# Nanobody contacts on a plasmid stabilization protein

The surface covered by this nanobody consists of a long loop and the strands beside it, with hydrophobic side chains bordered by charged ones. It belongs to a plasmid stabilization protein from unclassified Candidatus Omnitrophota, possibly just one domain of that protein.

Target sequence: MKKYQVYLTRTAQKDYDRIRDEKLRRGVNRVIEKIQEDPYQFKRLTGPLSYLHSAKTFSFRVLYQIHDKKLIIFVISIEHRKNVYRY

Starting nanobody: QVQLQESGGGLVQAGGSLRLSCAASGTTFSIYAMGWYRQAPGKERELVAGILNPENTNYADSVKGRFTISRDNAKNTVYLQMNSLKPEDTAVYYCAVDVIDDDSDDGFETYWGQGTQVTVSS

The two are predicted to dock like this:
């Protein structure tokens, strides 16, 4: 089994740090773990960001890019679903 | 509701340059991401370049080093600077933009331009 290393971009790190709720933060951590285990289990986007995949939970959308030759995954953004409220 | 106006296509000789522009209008929504696809006759449509922000861009391998994508958020406009054009770059080029749509499967609704022809003569 391939083992990917996961890195957050500067933007994704800021997104992560803005999550104050411990339960929400644990949910994002679990999604990142799933991405690391099998980055192809989540759908590829179809628009201008079709080089990215999107892993959704009830609360979050995590956008990431797979660099398969280097076994690297970059988490590009972590978006709270329903952008009206964040906490 | 998003309207896309493409410009900058045309006929150019190999080695030449073109700059495509695509302005988005008719929306109160922030444009999340912008990009360009192309489709040559008999081929599948392919992503040429995409941009989320200056730190996150992507290019098809066939255009890396020759094409540059950029966006102007104040104008809701995406640009594709195409240098060192080759006959194989001949295609209809389509602007694409994403708007956040939490109800959709991907979380985005994608809007497409009508396409602009780029023809590179040998």
């Amino acid at each position: 089994m391939k083992k990917y290393q996961v890195y957050l971009t500067r933007t994704a790190q800021k997104d992560y740090d803005r999550i104050r709720d411990e339960k929400l933060r644990r949910g994002v951590n679990r999604v990142i773990e799933k991405i690391q285990e099998d980055p192809y289990q989540f759908k590829r986007l179809t628009g201008p960001l079709s080089y990215l995949h999107s892993a959704k939970t009830f609360s979050f959308r995590v956008l990431y890019q797979i660099h398969d030759k280097k076994l690297i995954i970059f988490v590009i953004s972590i978006e709270h679903r329903k952008n009206v409220y964040r906490y | 509701q998003v309207q896309l106006q493409e410009s900058g296509g045309g006929l150019v000789q190999a080695g030449g340059s073109l700059r495509l522009s695509c302005a988005a209008s008719g929306t109160t929504f922030s444009i999340y991401a912008m990009g360009w696809y192309r489709q040559a006759p008999g081929k599948e449509r392919e992503l040429v370049a995409g941009i989320l922000n200056p730190e996150n861009t992507n290019y098809a391998d066939s255009v890396k080093g020759r094409f540059t994508i950029s966006r102007d958020n104040a104008k809701n406009t995406v640009y594709l600077q195409m240098n060192s054009l080759k006959p194989e770059d001949t295609a209809v080029y389509y602007c694409a933009v994403d708007v956040i749509d939490d109800d959709s499967d991907d979380g985005f609704e994608t809007y497409w331009g009508q396409g602009t022809q780029v023809t590179v003569s040998s």

Nothing here is measured: the structures are predictions, and each change in binding reflects how a computer model rates the variant's interface. Numbering runs sequentially along each chain, without an antibody numbering scheme.

Initially, the target loop from Lys43 to Leu52 meets all three CDRs and the nanobody framework, while CDR3 also reaches strand residues such as target Arg61. Each variant is made from, and compared with, the parent sequence, meaning the best nanobody so far.

## Around target Leu49 and Tyr51

In L52A+G107V, both original residues have light contacts: nanobody Leu52 with target Leu49, Tyr51 and Ile76, and nanobody Gly107 with target Arg61. Predicted affinity decreases sharply, and no reliable complex emerges. Alanine may remove useful hydrophobic bulk, or valine may restrict a flexible CDR3 backbone.

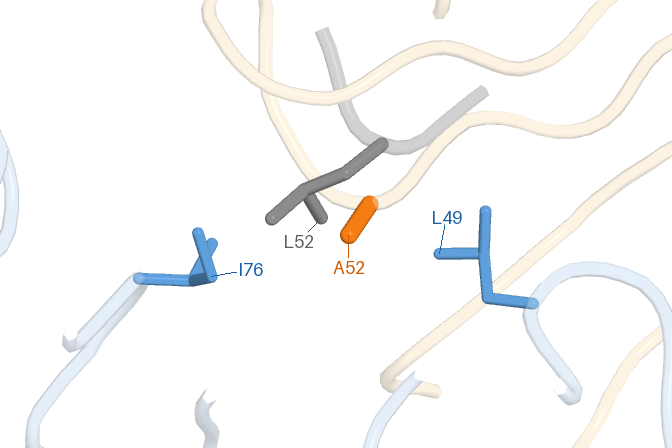
L52A beside target Leu49 and Ile76, with the old side chain gray, the new one orange and target residues blue. The close-ups each come from a single predicted structure, whose polar contacts are dashed; some don't hold up in repeat predictions, and the text doesn't count them.

Y32N+T57Y+G107E replaces a CDR1 tyrosine that packs against target Leu49, Leu63 and Glu79 and hydrogen-bonds to Glu79. Nanobody Thr57 and Gly107 only graze target Tyr51 and Arg61, respectively. The variant is expected to reduce affinity. Asn32 hardly reaches the target, suggesting that the ring's length matters. The new Glu107 pairs with target Lys43, but nanobody Asp105 loses that same salt bridge.

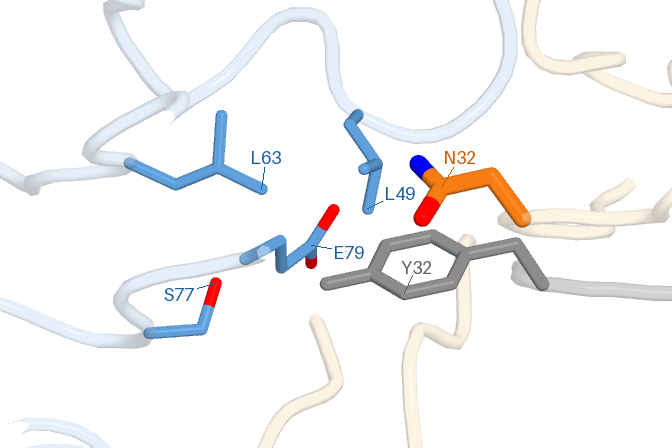
Y32N with target Leu49, Leu63, Ser77 and Glu79.

G50R+I51R+V97I alters nanobody residues that lightly touch the target loop: Gly50 at Pro48 and Tyr51, Ile51 at Leu49 and Tyr51, and Val97 at Pro48. It is computed to be highly unfavorable, with no dependable binding position. Long, charged arginines probably fit poorly against this largely nonpolar stretch.

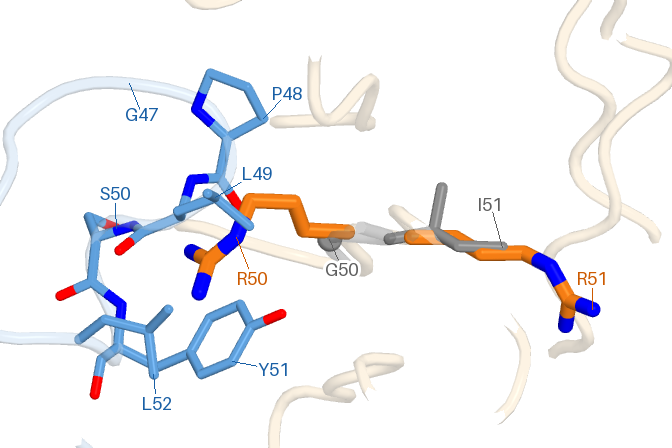
G50R and I51R, overlaid on the parent's pose, beside target Gly47 through Leu52.

## The reach of CDR2 and CDR3

T57I+D98S+D102E changes nanobody Thr57, near target Tyr51; Asp98, against target Pro48; and Asp102, which forms a salt bridge with target Arg61 and a hydrogen bond to the backbone of target Lys82. Predicted affinity increases, and this becomes the parent sequence.

Ser98 and Glu102 keep their predecessors' contacts, while Ile57 makes no consistent one. Elsewhere, nanobody Phe108 gains packing on target Leu49, and nanobody Asn58 and Thr110 hydrogen-bond to target Gln65 and Thr46, respectively, although some framework contacts disappear. Removing a charge beside the nonpolar proline may help, but no mutation is tested alone.

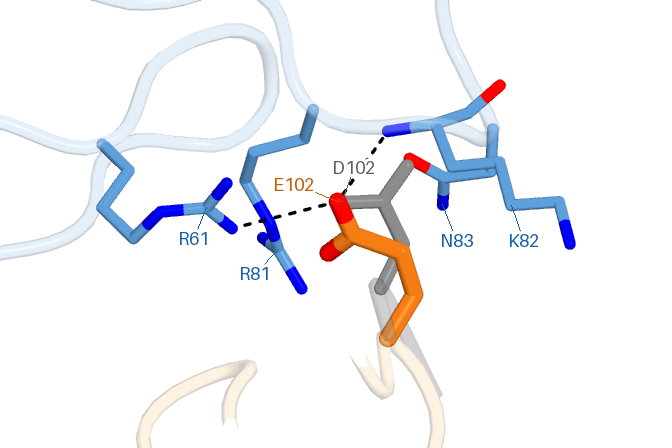
D102E near target Arg61, Arg81, Lys82 and Asn83.

Y32V+G50L+E102D changes the tyrosine on target Leu49, Leu63 and Glu79, the glycine near target Pro48, and the glutamate paired with target Arg61. A large decrease in affinity is predicted, and the model cannot place the nanobody reliably. Aspartate already made the same contacts at 102, so the lost ring or crowding at 50 is the likelier cause.

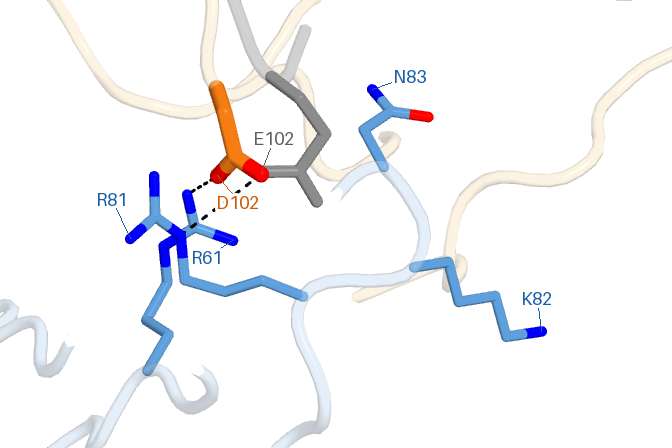
E102D with target Arg61 and Arg81 through Asn83.

In N58Y+I100R, the original asparagine packs on target Tyr51 and hydrogen-bonds to target Gln65, while the isoleucine just brushes target Arg61. The pair is expected to enhance affinity, and both mutations enter the parent sequence.

Tyr58 gives up the hydrogen bond but lays an aromatic side chain against target Tyr51. Arg100 forms a salt bridge with target Glu79. Nanobody Leu52 and Ser98 now pack on target Leu49, and nanobody Asp106 pairs with target Lys43. Both aromatic packing and complementary charge plausibly contribute.

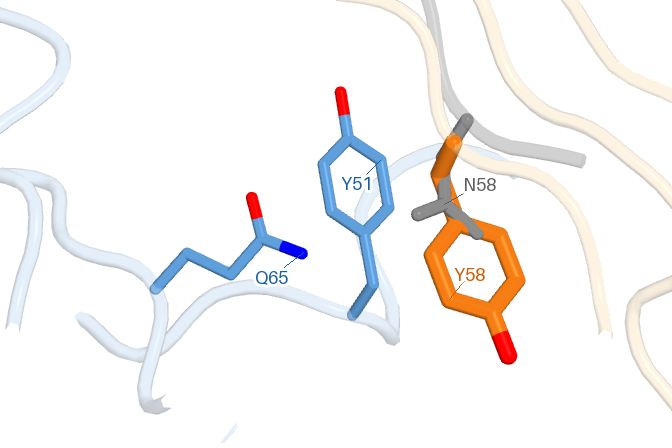
N58Y beside target Tyr51 and Gln65.

G35Y+R100E replaces a glycine close to target Pro48 and the arginine paired with target Glu79. Predicted affinity falls steeply, leaving no trustworthy arrangement. Glutamate would face a like charge, and tyrosine may be too large for the space by the proline.

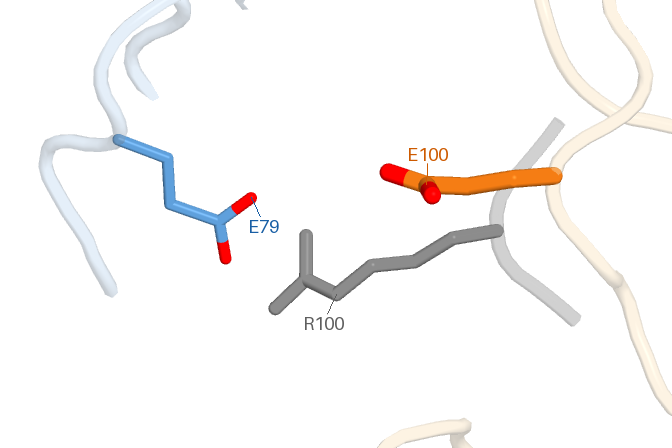
R100E, overlaid on the parent's pose, near target Glu79.

## The Thr46 to Leu49 stretch and its neighbors

N56V+T110H changes nanobody Asn56, which rests on target Ile76, and Thr110, which hydrogen-bonds to target Thr46 and packs on target Gly47. The combination is computed to be unfavorable. Val56 retains its packing, and His110 adds contacts with target Thr46 and Pro48, but nanobody Ala33 and Ser98 lose that proline. The larger histidine may shift the loop, so more contacts at one position need not improve the whole.

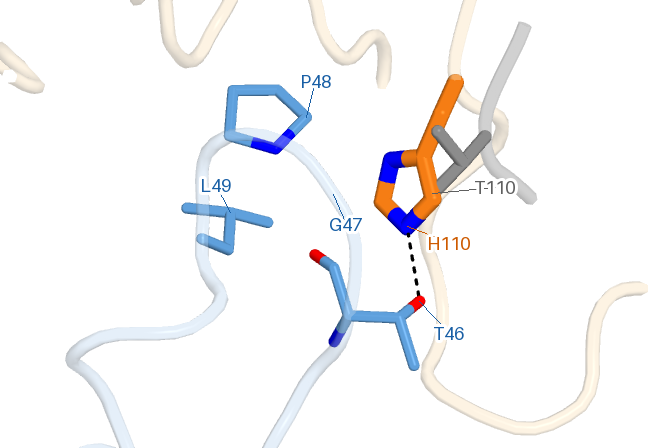
T110H beside target Thr46, Gly47, Pro48 and Leu49.

Y32H+A96E+R100N replaces both nanobody partners of target Glu79, along with an alanine that skims target Pro48. It is expected to reduce affinity greatly. His32 still hydrogen-bonds to Glu79 but loses the packing on target Leu49 and Leu63, and Asn100 turns to target Arg61 and Val84. Glu96 presses on target Gly47 and Pro48, while framework Tyr37 loses contacts with the loop. A charge in this close-fitting region may compound the other losses.

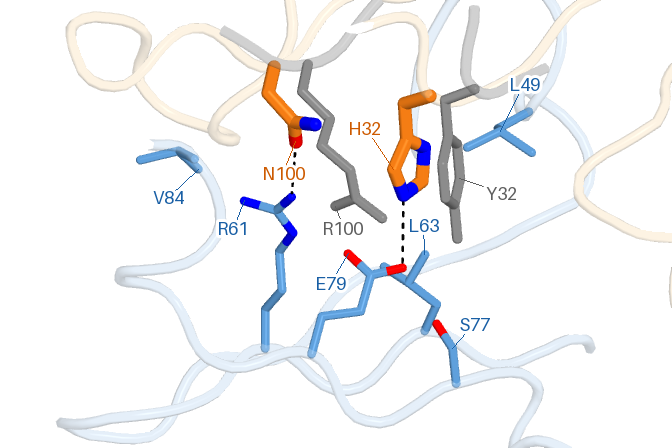
Y32H and R100N with target Leu49, Arg61, Leu63, Glu79 and Val84.

A33F+D106V+F108Q alters Ala33, packed on target Pro48 and Leu49; Asp106, paired with target Lys43; and Phe108, packed on target Leu45, Leu49 and Leu63. Predicted affinity decreases markedly, and no convincing complex forms. Crowding at 33, a lost charge and a polar amide among leucines could each contribute.

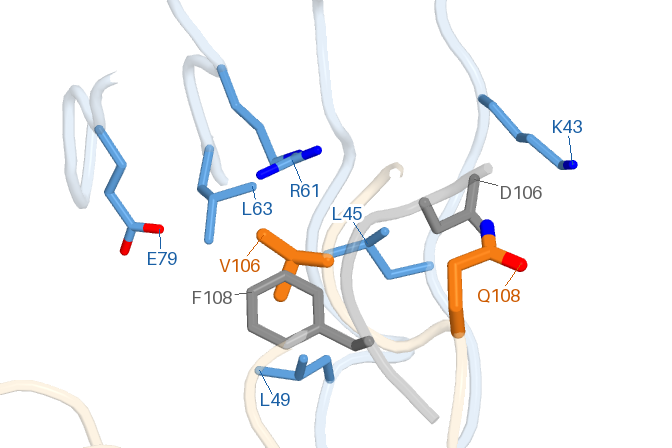
D106V and F108Q, overlaid on the parent's pose, near target Lys43, Leu45, Leu49, Arg61 and Leu63.

G50L+F108W enlarges the glycine near target Pro48 and Tyr51 and the phenylalanine among the target leucines. This is computed to be strongly unfavorable, with the binding position unresolved. Every variant enlarging position 50 so far has behaved this way, so tryptophan need not be responsible.

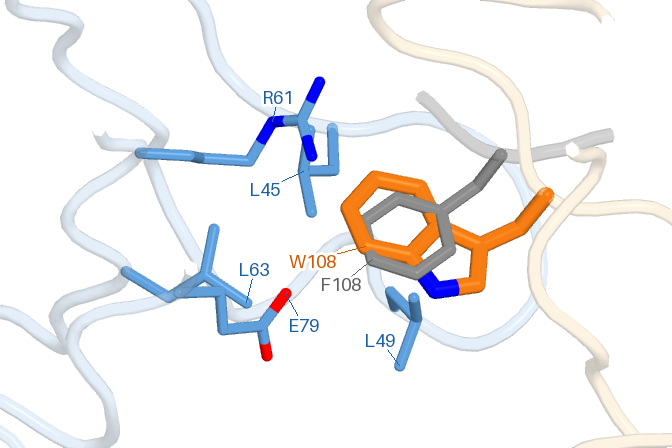
F108W beside target Leu45, Leu49, Arg61, Leu63 and Glu79.

G35D+E55K+Y58N changes the glycine by target Pro48, a glutamate with no stable target contact in this parent, and the tyrosine on target Tyr51. Expected affinity drops a long way, and the complex is poorly defined. Earlier parents accommodated Asn58, which points toward a buried charge at 35 or the charge reversal at 55.

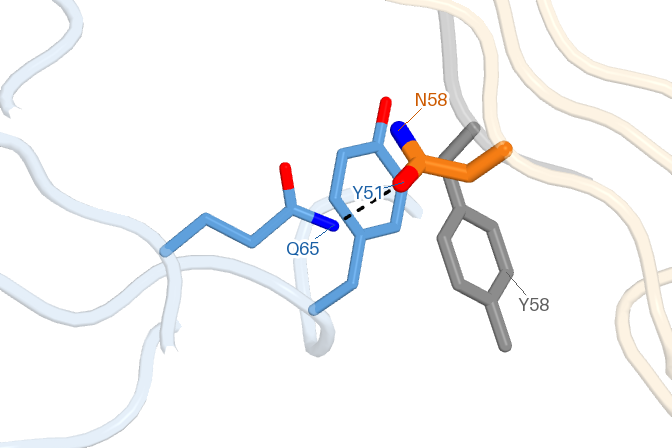
Y58N near target Tyr51 and Gln65.

G35A+L52P adds a methyl group near target Pro48 and replaces the leucine packed on target Leu49 and Tyr51. The result is a large predicted decrease in affinity. Ala35 packs on Pro48, but nanobody Ala33 loses that contact, and framework Tyr37 loses its hydrogen bond to target Ser50. Pro52 makes only glancing contacts. Even a methyl may displace the target loop, although proline could also distort CDR2.

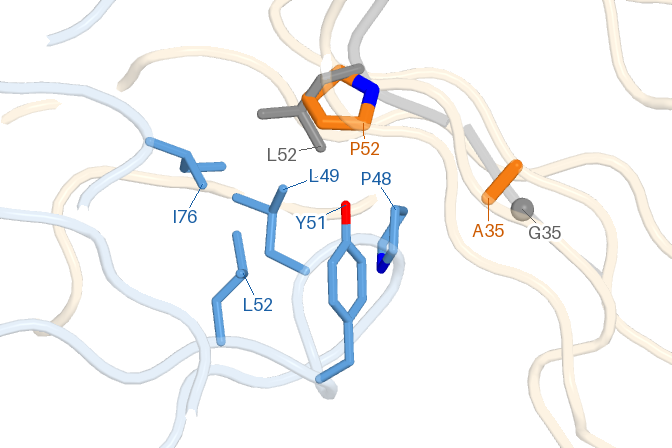
L52P and G35A with target Pro48, Leu49, Tyr51 and Ile76.

## The hydrophobic patch and its polar border

N56D+S98L+R100T changes the nanobody's contacts with target Ile76, with Pro48 and Leu49, and with Glu79, respectively. The variant is expected to reduce affinity. Asp56 and Leu98 preserve the old packing, but Thr100 has no lasting partner, and nanobody Phe108 loses target Leu49. The missing salt bridge is a plausible cause.

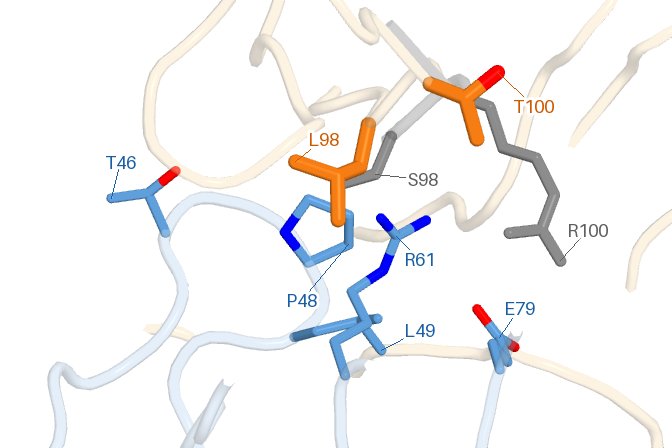
S98L and R100T near target Pro48, Leu49, Arg61 and Glu79.

L52I+E102D makes conservative changes to the leucine on target Leu49 and Tyr51 and to Glu102, which no longer holds a regular contact in this parent. Predicted affinity is essentially unchanged, and the parent sequence stays. Ile52 still packs on target Leu49, while Asp102 grazes target Asn83. Hydrophobic bulk at 52 appears to matter more than its exact branching.

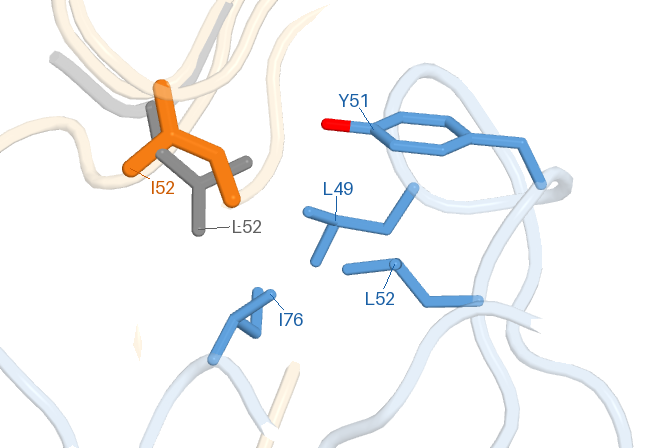
L52I beside target Leu49, Tyr51, Leu52 and Ile76.

G50F+T110S replaces the glycine near target Pro48 and Tyr51 and the threonine on target Thr46 and Gly47. It is computed to be very unfavorable. Both new residues pack on Pro48, but Ser110 lacks threonine's hydrogen bond, nanobody Ala33 loses its packing, and framework Tyr37 no longer bonds to target Ser50. The phenyl ring probably takes up space the target loop needs.

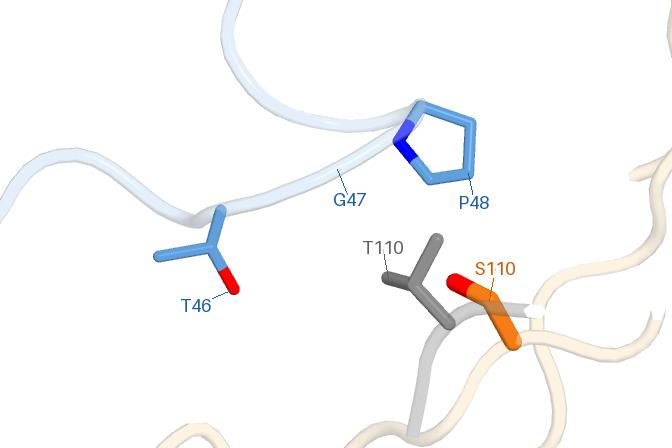
T110S with target Thr46, Gly47 and Pro48.

A33V+F108Y slightly enlarges the alanine on target Pro48 and Leu49 and the ring on target Leu45, Leu49 and Leu63. Predicted affinity decreases. Val33 keeps its contacts, while Tyr108 trades Leu63 for target Arg61 and a hydrogen bond to target Glu79. Nanobody Leu52, Ser98 and Thr110 each lose contact with part of the loop, suggesting that added bulk disturbs the fit.

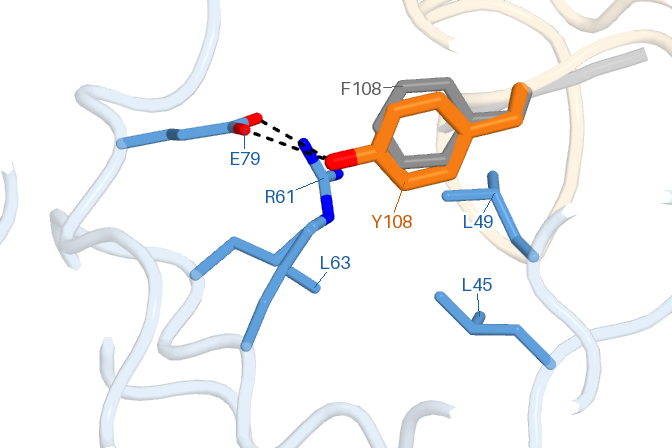
F108Y among target Leu45, Leu49, Arg61, Leu63 and Glu79.

Y58V+D105N+D106E changes the ring on target Tyr51 and the CDR3 aspartates: Asp105 pairs with target Lys43 and Lys56, and Asp106 with Lys43. The set is expected to reduce affinity. Val58 still touches Tyr51, and the backbone hydrogen bonds at 105 and 106 survive, but their salt bridges vanish. Glu106 remains acidic, so side-chain length may matter along with charge.

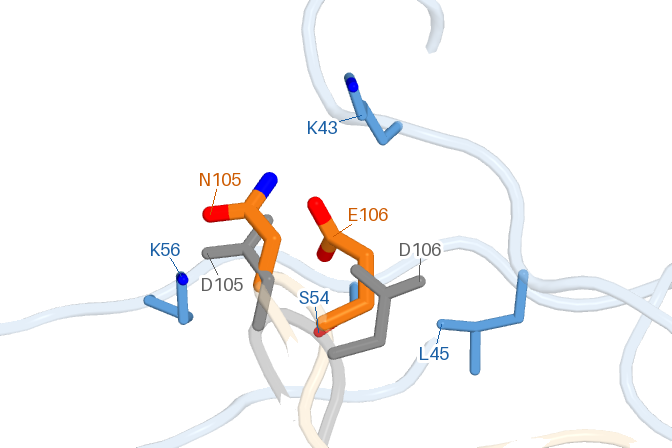
D106E and D105N near target Lys43, Leu45, Ser54 and Lys56.

Y32S+A33L+R100H alters the tyrosine on target Leu49, Leu63 and Glu79, the alanine on target Pro48 and Leu49, and the arginine paired with Glu79. Predicted affinity decreases greatly, with no credible binding position. Serine lacks the ring, leucine may crowd the loop, and histidine is shorter than arginine and usually neutral.

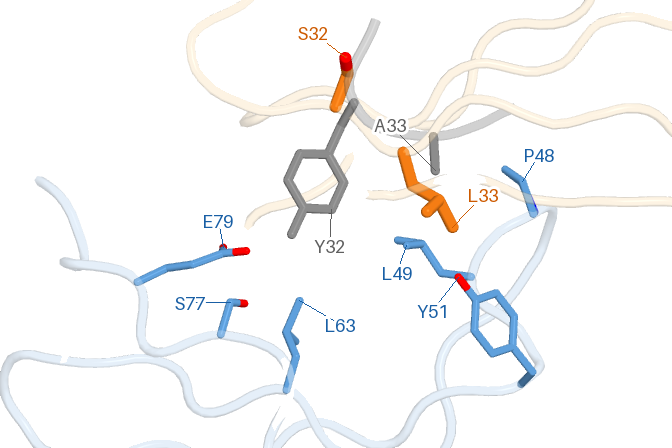
A33L and Y32S with target Pro48, Leu49, Tyr51, Leu63 and Glu79.

## What the target wants from a binder

The best nanobody carries T57I+N58Y+D98S+I100R+D102E. Its predicted affinity is much higher than the starting sequence's, although confidence in the modelled interface is only moderate.

Final nanobody: QVQLQESGGGLVQAGGSLRLSCAASGTTFSIYAMGWYRQAPGKERELVAGILNPENIYYADSVKGRFTISRDNAKNTVYLQMNSLKPEDTAVYYCAVSVRDEDSDDGFETYWGQGTQVTVSS

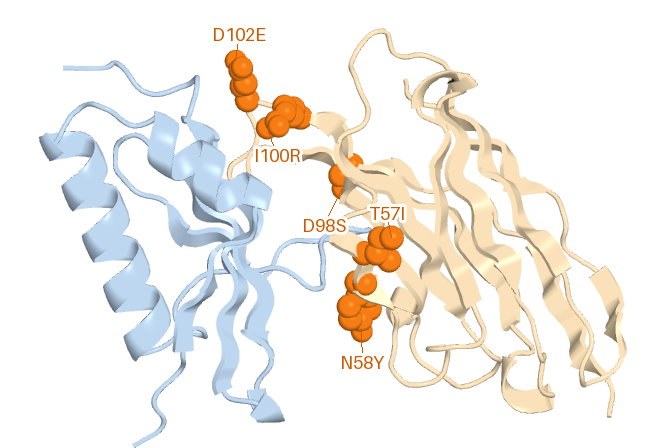
The final complex, with the target pale blue, the nanobody pale orange and side chains that differ from the start as orange spheres.

Because mutations always come in groups, preferences at single positions are inferences. The predictions favor covering target Leu45, Leu49 and Leu63 with nanobody Tyr32 and Phe108, supported by leucine or isoleucine at 52. Target Tyr51 suits nanobody Tyr58 and framework Leu47.

Around target Gly47 and Pro48, they favor small nanobody residues: Ala33, Gly35, Gly50, Ala96 and Ser98. These seem to let the loop reach framework Tyr37 and Trp112, as well as Thr110 and its hydrogen bond to target Thr46. At the border, they favor Arg100 opposite target Glu79, and Asp105 and Asp106 opposite the target's lysines.

The predictions argue against adding bulk or charge beside target Pro48, shortening nanobody Tyr32, and giving up those salt bridges. On this surface, a new contact seems to help only when the surrounding fit is preserved.